The binder, a nanobody, covered a largely helical surface of its target, where aromatic and small nonpolar side chains lay among polar ones, and reached onto an adjoining loop. The target sequence came from a Bradyrhizobium GlxA-family transcriptional regulator with an amidase domain. Nothing here was measured: all structures and binding effects were computed predictions.

Target: MFSPPVTGSAAQLLLSAHAAEIVVHALFGERGWIAADPATDLQWTRLQSVKQRMDADLAYPWSIDELARNAGLSRRSFNQKFRMAYGQSAIDYLRAQRLDAARAFLIHQRLSVTEAAYRVGYAHPANFATAFRRRFGHSPSHYQ

Starting nanobody: EVQLVESGGGLVQAGGSLRLSCVASGISVERSFMAWYRQPPGNERDWVATIFLSSTHYADSVKGRFTVSRDNAKNTLYLQMNSLEPEDTATYYCWDIQNDIWGQGTLVTVSS

This is the structural model for those sequences.
């Protein structure tokens, strides 16, 4: 079942990440399957979009309040839904993604420890080194 | 009526592989925000993996060993589990996050 909703029809709401959920429902909801409440589906779509934005710009100083606002959720609801969907808080998720990316930079791009730390959003290389050792079991200088 | 049915669990030796299935009715797995969770004996349910549209995400403990996929024609969600370890022993559940519907689970036992 396909219709071309991008011509300004009922699914013309593709201006932002929250509009993607509406397009999915317009394209696929006609099979007689029970769809979740549209407002709730939009919140989940926005949550995924916020996660994707974090993945695309790890160095940006994301805050929980900004993430929740972008998802259209209270801080408490955002933390709950993010943990339900991704198994950990958004802040813990960001830390893990930053450290994983930093390790890749050290291995594949031969960045210095300081360069890798700054590249993934650590303001203080010493804090980066501590977190890195905690996650990987050895200091980032291991790759120098 | 939304219903999720897991299958494919069983006894496997460490290092082995299993593929779990979650057959859905009443919803489209293609359009749903779906997850796999597992409950080790005597413990709480732990998140394993999530899939929505083309996006997948995995717990650190299973990253690189487990893969979530789906077959939209069969309306089925899969969990491919490779390099299984005894700590992967659990009842595995699929979950439709949006509707808050769980399957009944399928037991995976990994022996050393």
């Amino acid at each position: 079942m396909f219709s071309p909703p991008v011509t300004g029809s009922a699914a013309q709401l593709l201006l932002s990440a929250h509009a993607a959920e509406i397009v999915v429902h317009a394209l696929f909801g006609e099979r007689g399957w029970i769809a979740a409440d549209p407002a709730t589906d939009l919140q989940w779509t926005r949550l995924q979009s916020v996660k994707q934005r974090m993945d695309a710009d790890l160095a940006y100083p994301w805050s929980i309040d900004e993430l929740a606002r972008n998802a259209g959720l209270s801080r408490r609801s955002f933390n709950q839904k993010f943990r339900m969907a991704y198994g950990q808080s958004a802040i813990d998720y960001l830390r893990a993604q930053r450290l994983d990316a930093a390790r890749a930079f050290l291995i594949h791009q031969r960045l210095s420890v300081t360069e890798a730390a700054y590249r993934v959003g650590y303001a203080h290389p010493a804090n980066f080194a501590t977190a890195f050792r905690r996650r990987f079991g050895h200091s980032p200088s291991h790759y120098q | 009526e939304v219903q999720l049915v897991e299958s494919g669990g069983g006894l496997v030796q460490a290092g082995g592989s299993l593929r779990l299935s979650c057959v859905a009715s009443g919803i489209s797995v293609e359009r749903s925000f779906m997850a796999w969770y597992r409950q080790p004996p005597g413990n709480e349910r732990d998140w394993v993996a999530t899939i929505f549209l083309s996006s997948t995400h995995y717990a650190d403990s299973v990253k690189g060993r487990f893969t979530v996929s789906r077959d939209n024609a069969k309306n089925t969600l899969y969990l491919q589990m490779n390099s299984l370890e005894p700590e992967d022993t659990a009842t595995y559940y699929c979950w439709d996050i949006q509707n808050d519907i769980w399957g009944q689970g399928t037991l995976v036992t990994v022996s050393s």

Residues were numbered sequentially along each chain, not by an antibody scheme. In the starting model, CDR1 lay against target Trp33 and Ile34, CDR2 reached target Gln48, Lys51 and Tyr86, and CDR3 met target Asp41, Trp44, Met84 and Ala85.

Round 1 tried G26A+I97L on the target: a probable improvement in predicted binding. In CDR1, Ala26 kept the glycine's backbone hydrogen bond with target Ile34 and added packing against that residue. In CDR3, Leu97 touched target Trp44 and Ala85, as isoleucine had, and also reached Met84. Elsewhere, binder Arg31 left target Trp33, and binder Lys63 moved away from the like charge of target Arg135. Fuller nonpolar packing may have helped, but neither substitution could be credited alone. The pair became the baseline.

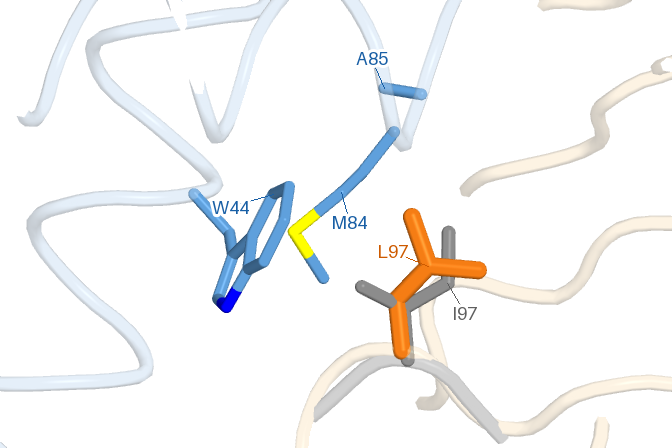
I97L is shown beside target Trp44, Met84 and Ala85, with the old side chain gray, the new one orange and target residues blue. Dashes in these pictures mark polar contacts in a single prediction; some don't hold up in repeat predictions, and the text doesn't count them.

In round 2, scoring A26N+L97S suggested poorer predicted binding. Asn26 made the same contacts with target Ile34 as alanine, but Ser97 lost target Met84 and Ala85, keeping only Trp44. The pose shifted, bringing binder Phe33, Trp95 and Trp102 into new contacts while binder Gln98 came off target Trp44. A small polar side chain probably suited this nonpolar patch poorly, although Asn26 may have contributed. The baseline stayed.

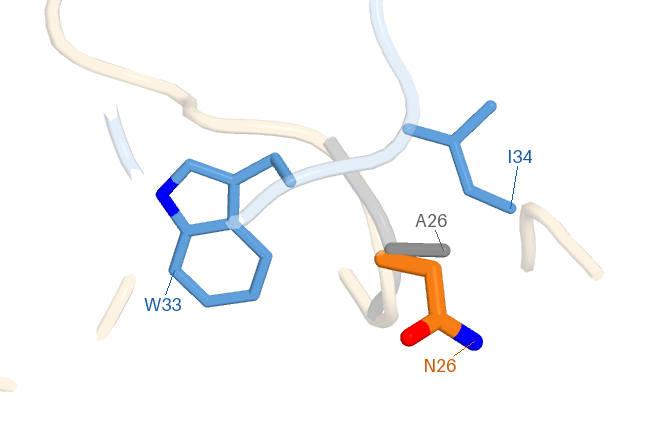
A26N is shown near target Trp33 and Ile34, with the old binder laid onto the new pose.

In round 3, the S55R variant's predicted grip was looser than the baseline's. Ser55 in CDR2 had hydrogen-bonded to target Gln48, whereas the much longer arginine rested against target Gln52. Giving up a short polar link was the likely cost, and serine was retained.

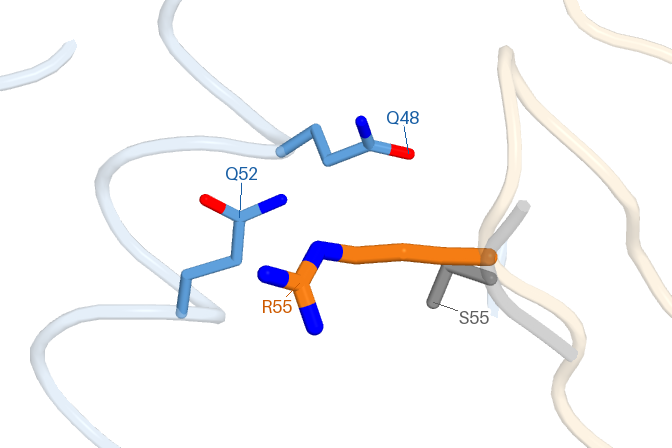
S55R is shown with target Gln48 and Gln52.

The takeaway for T50S+S55W in round 4 was that predicted binding deteriorated sharply. In the baseline's CDR2, Thr50 hydrogen-bonded to the backbone of target Ala85, and Ser55 to target Gln48. The variant could not be placed reliably, so its contacts were unknown. A bulky indole replacing a small hydroxyl was the more drastic change, but this round could not separate the two substitutions. Both were dropped.

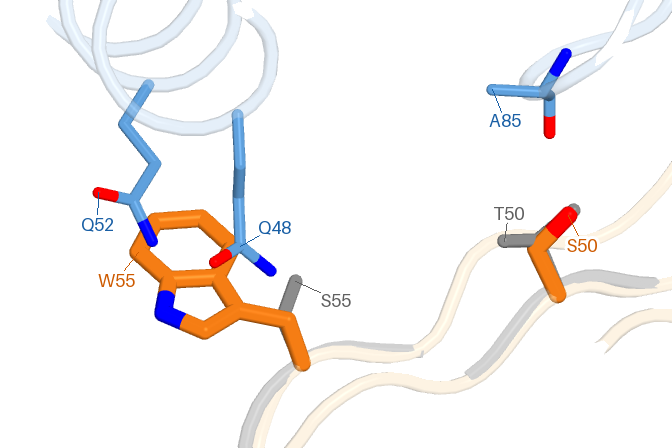
T50S+S55W is shown near target Gln48, Gln52 and Ala85, with the variant laid onto the earlier design's pose.

Round 5 tested S28D+L53I against the target: a probable impairment of predicted binding. Asp28 in CDR1 lay against target Trp33 just as serine had, and neither leucine nor isoleucine at CDR2 position 53 made a lasting target contact. The contacts did not explain the loss, though a charge beside an aromatic ring may have been costly to desolvate. Neither substitution was kept.

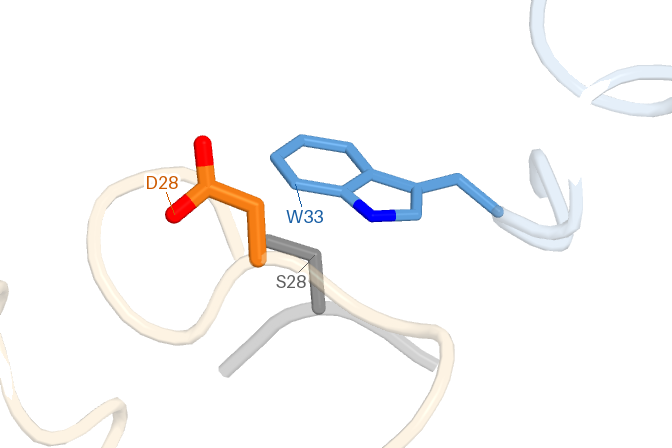
S28D is shown beside target Trp33.

Scoring S55N+H57L in round 6 pointed to weaker modelled binding. In CDR2, Asn55 still touched target Gln48 but hydrogen-bonded to Gln52 instead. His57 had lain against target Lys51 and Tyr86, while Leu57 met Tyr86 and Tyr93. Binder Phe33 gained target Tyr86, and binder Leu97 lost target Met84. Redirecting the hydrogen bond or removing the lysine's polar neighbour could each have hurt, and the baseline stood.

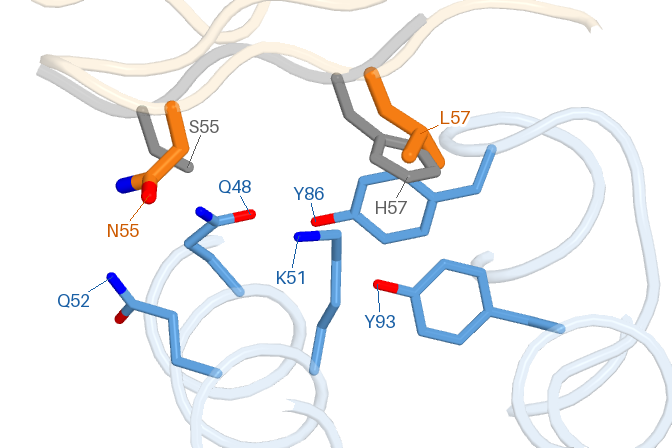
S55N+H57L is shown with target Gln48, Lys51, Gln52, Tyr86 and Tyr93.

In round 7, the L97W variant's computed grip was far looser than before. Leu97 had fitted among target Trp44, Met84 and Ala85, and with tryptophan there, no dependable binding arrangement emerged. The site apparently had room for a branched aliphatic side chain but not for a rigid double ring. Leucine stayed.

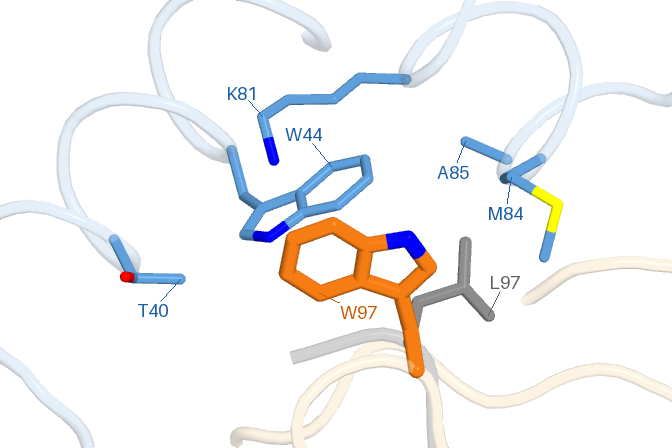
L97W is shown among target Thr40, Trp44, Lys81, Met84 and Ala85.

For H57N in round 8, the takeaway was that predicted binding improved. Asn57 preserved the histidine's packing against target Tyr86 and turned a simple contact with target Lys51 into a hydrogen bond. An amide oxygen is a good acceptor for a lysine's ammonium group, which plausibly explained the gain. H57N joined the baseline.

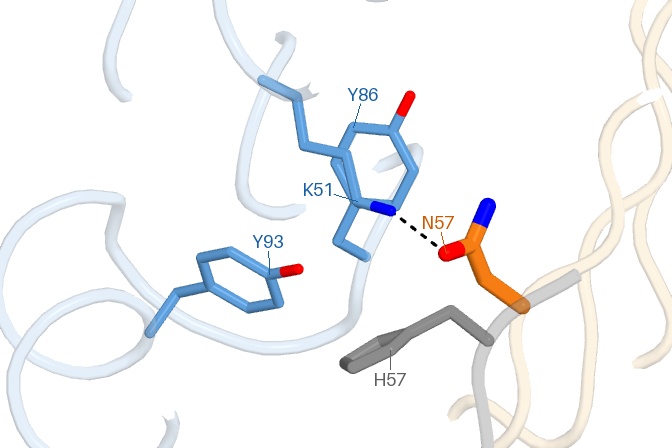
H57N is shown with target Lys51, Tyr86 and Tyr93.

Round 9 tried N99M on the target: a probable gain in modelled binding. Asn99 in CDR3 had had no consistent partner, whereas Met99 settled against target Ala35 and Ala36. Its flexible, nonpolar side chain seemed well suited to covering these small loop residues and extending the interface. The substitution was carried forward.

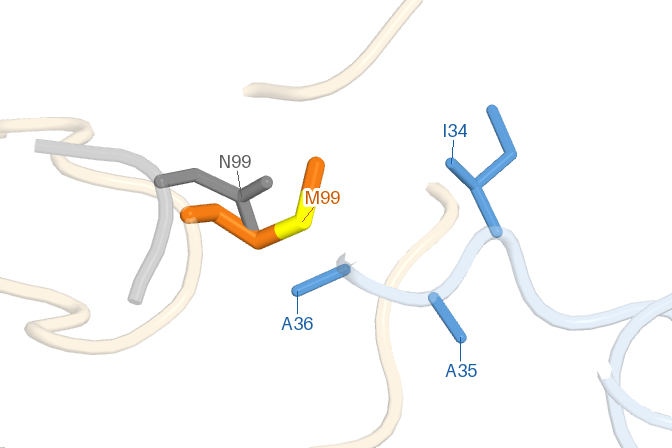
N99M is shown near target Ile34, Ala35 and Ala36.

In round 10, scoring A26S suggested essentially unchanged predicted binding. Ser26 reproduced both the backbone hydrogen bond and the packing with target Ile34. The added hydroxyl found no new partner and apparently neither helped nor hindered, so alanine remained in the baseline.

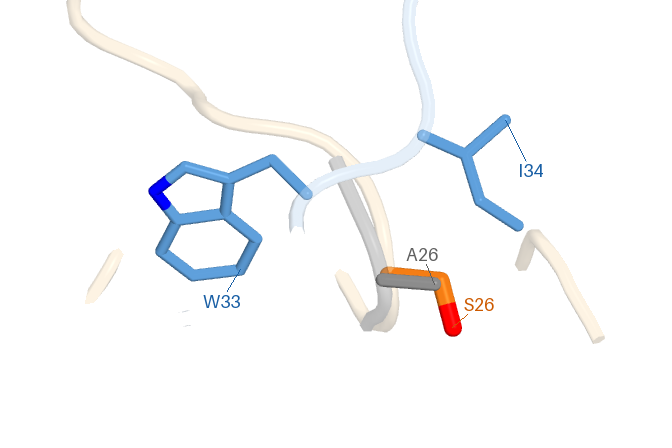
A26S is shown beside target Trp33 and Ile34.

In round 11, the Q98L variant's hold on the target was predicted to be much looser. Gln98 in CDR3 had hydrogen-bonded to target Asp41 while leaning on target Trp44, and the variant yielded no trustworthy pose. Leucine offers nonpolar surface but cannot donate a side-chain hydrogen bond to a carboxylate, so that polar link was probably an important anchor. Glutamine was retained.

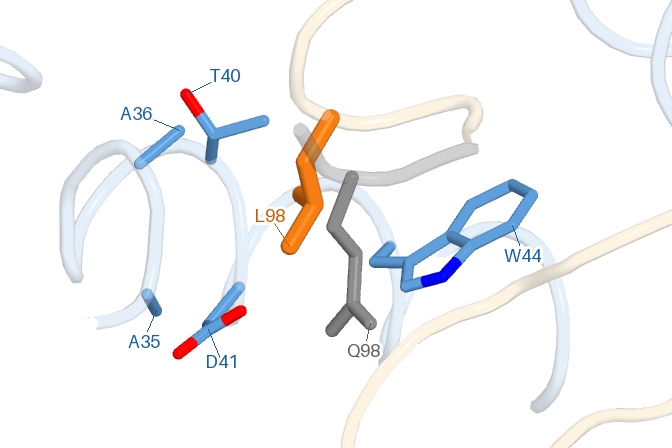
Q98L is shown with target Ala35, Ala36, Thr40, Asp41 and Trp44.

The takeaway for S28N+W95Y in round 12 was that computed binding improved. Asn28 in CDR1 touched target Trp33 as serine had, and Tyr95 in CDR3 took over the tryptophan's contact with target Met84. Aromatic rings generally pair well with methionine, but the unchanged partners revealed neither the reason for the gain nor which substitution supplied it. Both entered the baseline.

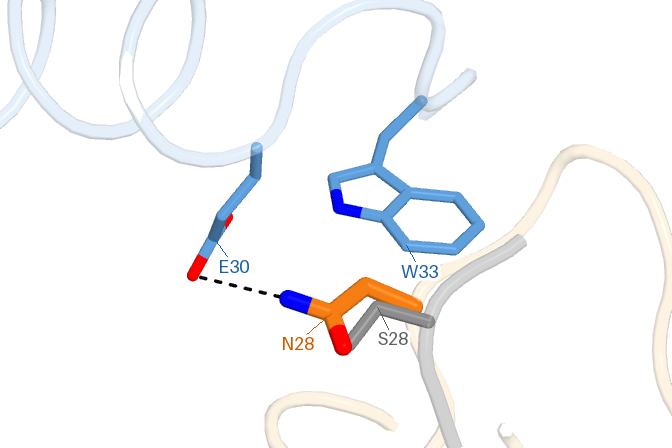
S28N is shown near target Glu30 and Trp33.

Round 13 tested F52Y on the target: a probable wash for predicted binding. Tyr52 in CDR2 kept the ring's contact with target Gln48 and added a hydrogen bond to target Thr45. That bond may only have repaid the cost of taking the hydroxyl out of water. The baseline kept phenylalanine.

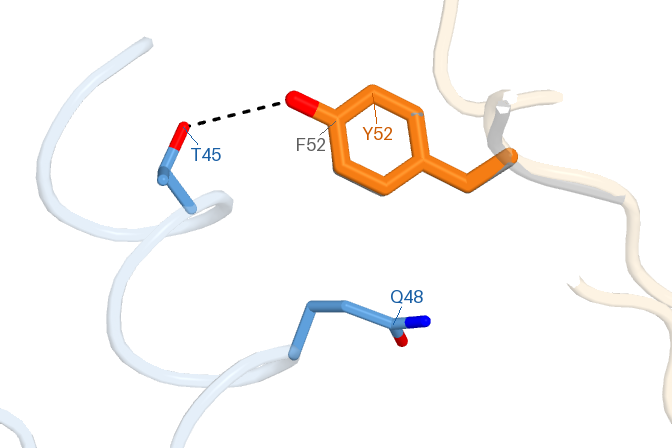
F52Y is shown with target Thr45 and Gln48.

Scoring T50S in round 14 suggested that modelled binding stayed about level. Ser50 preserved the hydrogen bond to the backbone of target Ala85, so threonine's methyl group seemed dispensable. Binder Phe33 gained contact with target Tyr86, and binder Phe52 gained a backbone hydrogen bond to target Gln48, without clear benefit. This pointed to S55W as the likelier cause of the loss in round 4, although the baseline had since changed. Threonine stayed.

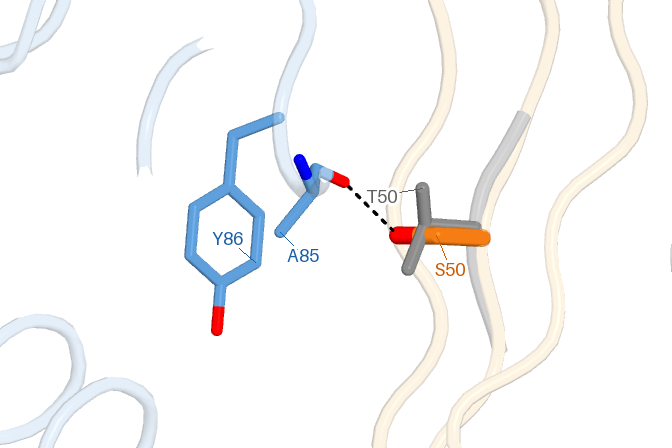
T50S is shown beside target Ala85 and Tyr86.

In round 15, the I27L+F33W variant's expected grip was looser than the baseline's. In CDR1, position 27 only grazed target Trp33 and Ile34 with either side chain. Binder Phe33 had touched target Trp44 and Ala85, and the tryptophan replacing it also reached target Leu47, Gln48 and Tyr86. The wider contact did not explain the decline. Crowding by the larger ring was possible, as was an effect of Leu27 on loop shape. Neither substitution was adopted.

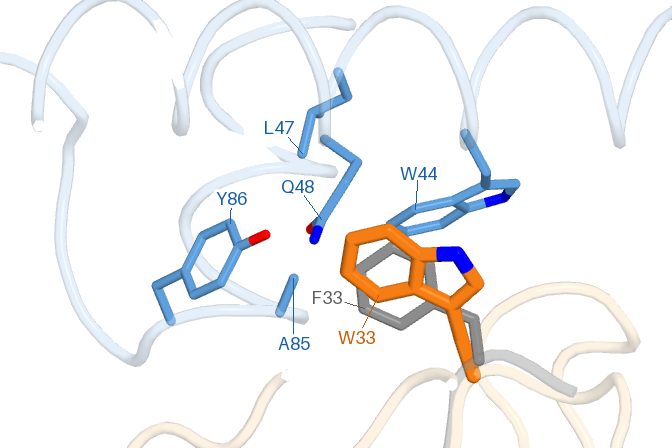
F33W is shown among target Trp44, Leu47, Gln48, Ala85 and Tyr86.

The best design overall was the baseline set in round 12, carrying G26A+S28N+H57N+W95Y+I97L+N99M. It was predicted to bind far better than the starting nanobody, and its interface was modelled with confidence.

Final nanobody: EVQLVESGGGLVQAGGSLRLSCVASAINVERSFMAWYRQPPGNERDWVATIFLSSTNYADSVKGRFTVSRDNAKNTLYLQMNSLEPEDTATYYCYDLQMDIWGQGTLVTVSS

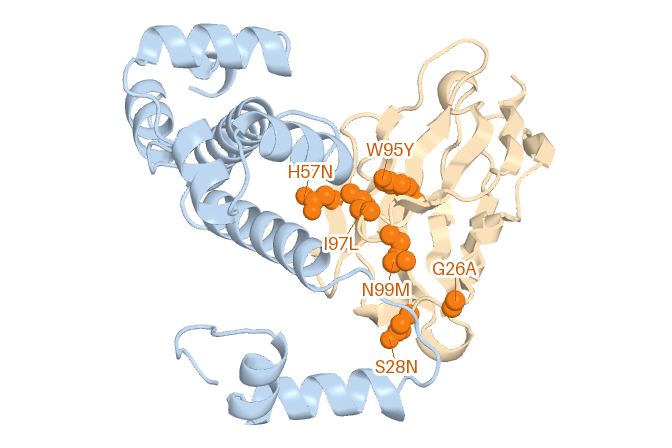
The whole final complex is shown with the target pale blue, the binder pale orange and the side chains that differ from the start as orange spheres.

Taken together, the predictions favored moderately sized nonpolar side chains over target Trp44, Met84 and Ala85, supplied by binder Leu97, Phe33 and an aromatic residue at 95. Around that patch they favored neutral polar partners: binder Gln98 for target Asp41, Ser55 for target Gln48, and Asn57 for target Lys51. The target backbone at Met84 and Ala85 made hydrogen bonds with binder Tyr37 and Trp47, which were never varied, and with binder position 50, where threonine and serine served about equally. Either phenylalanine or tyrosine suited binder position 52.

Along the target loop, the predictions favored binder Met99 over target Ala35 and Ala36, and alanine or serine at binder position 26 against target Ile34. Binder Asn28, beside target Trp33, was supported only together with Tyr95. The clearest things to avoid in the binder were tryptophan at 97, leucine at 98 and larger replacements for Ser55, of which only arginine was tested alone. Serine at 97, aspartate at 28, leucine at 57 and tryptophan at 33 were suspect, though each appeared only in a pair. Added contacts did not reliably improve predicted binding, and the favored designs gained packing or a hydrogen bond while leaving the existing polar anchors intact.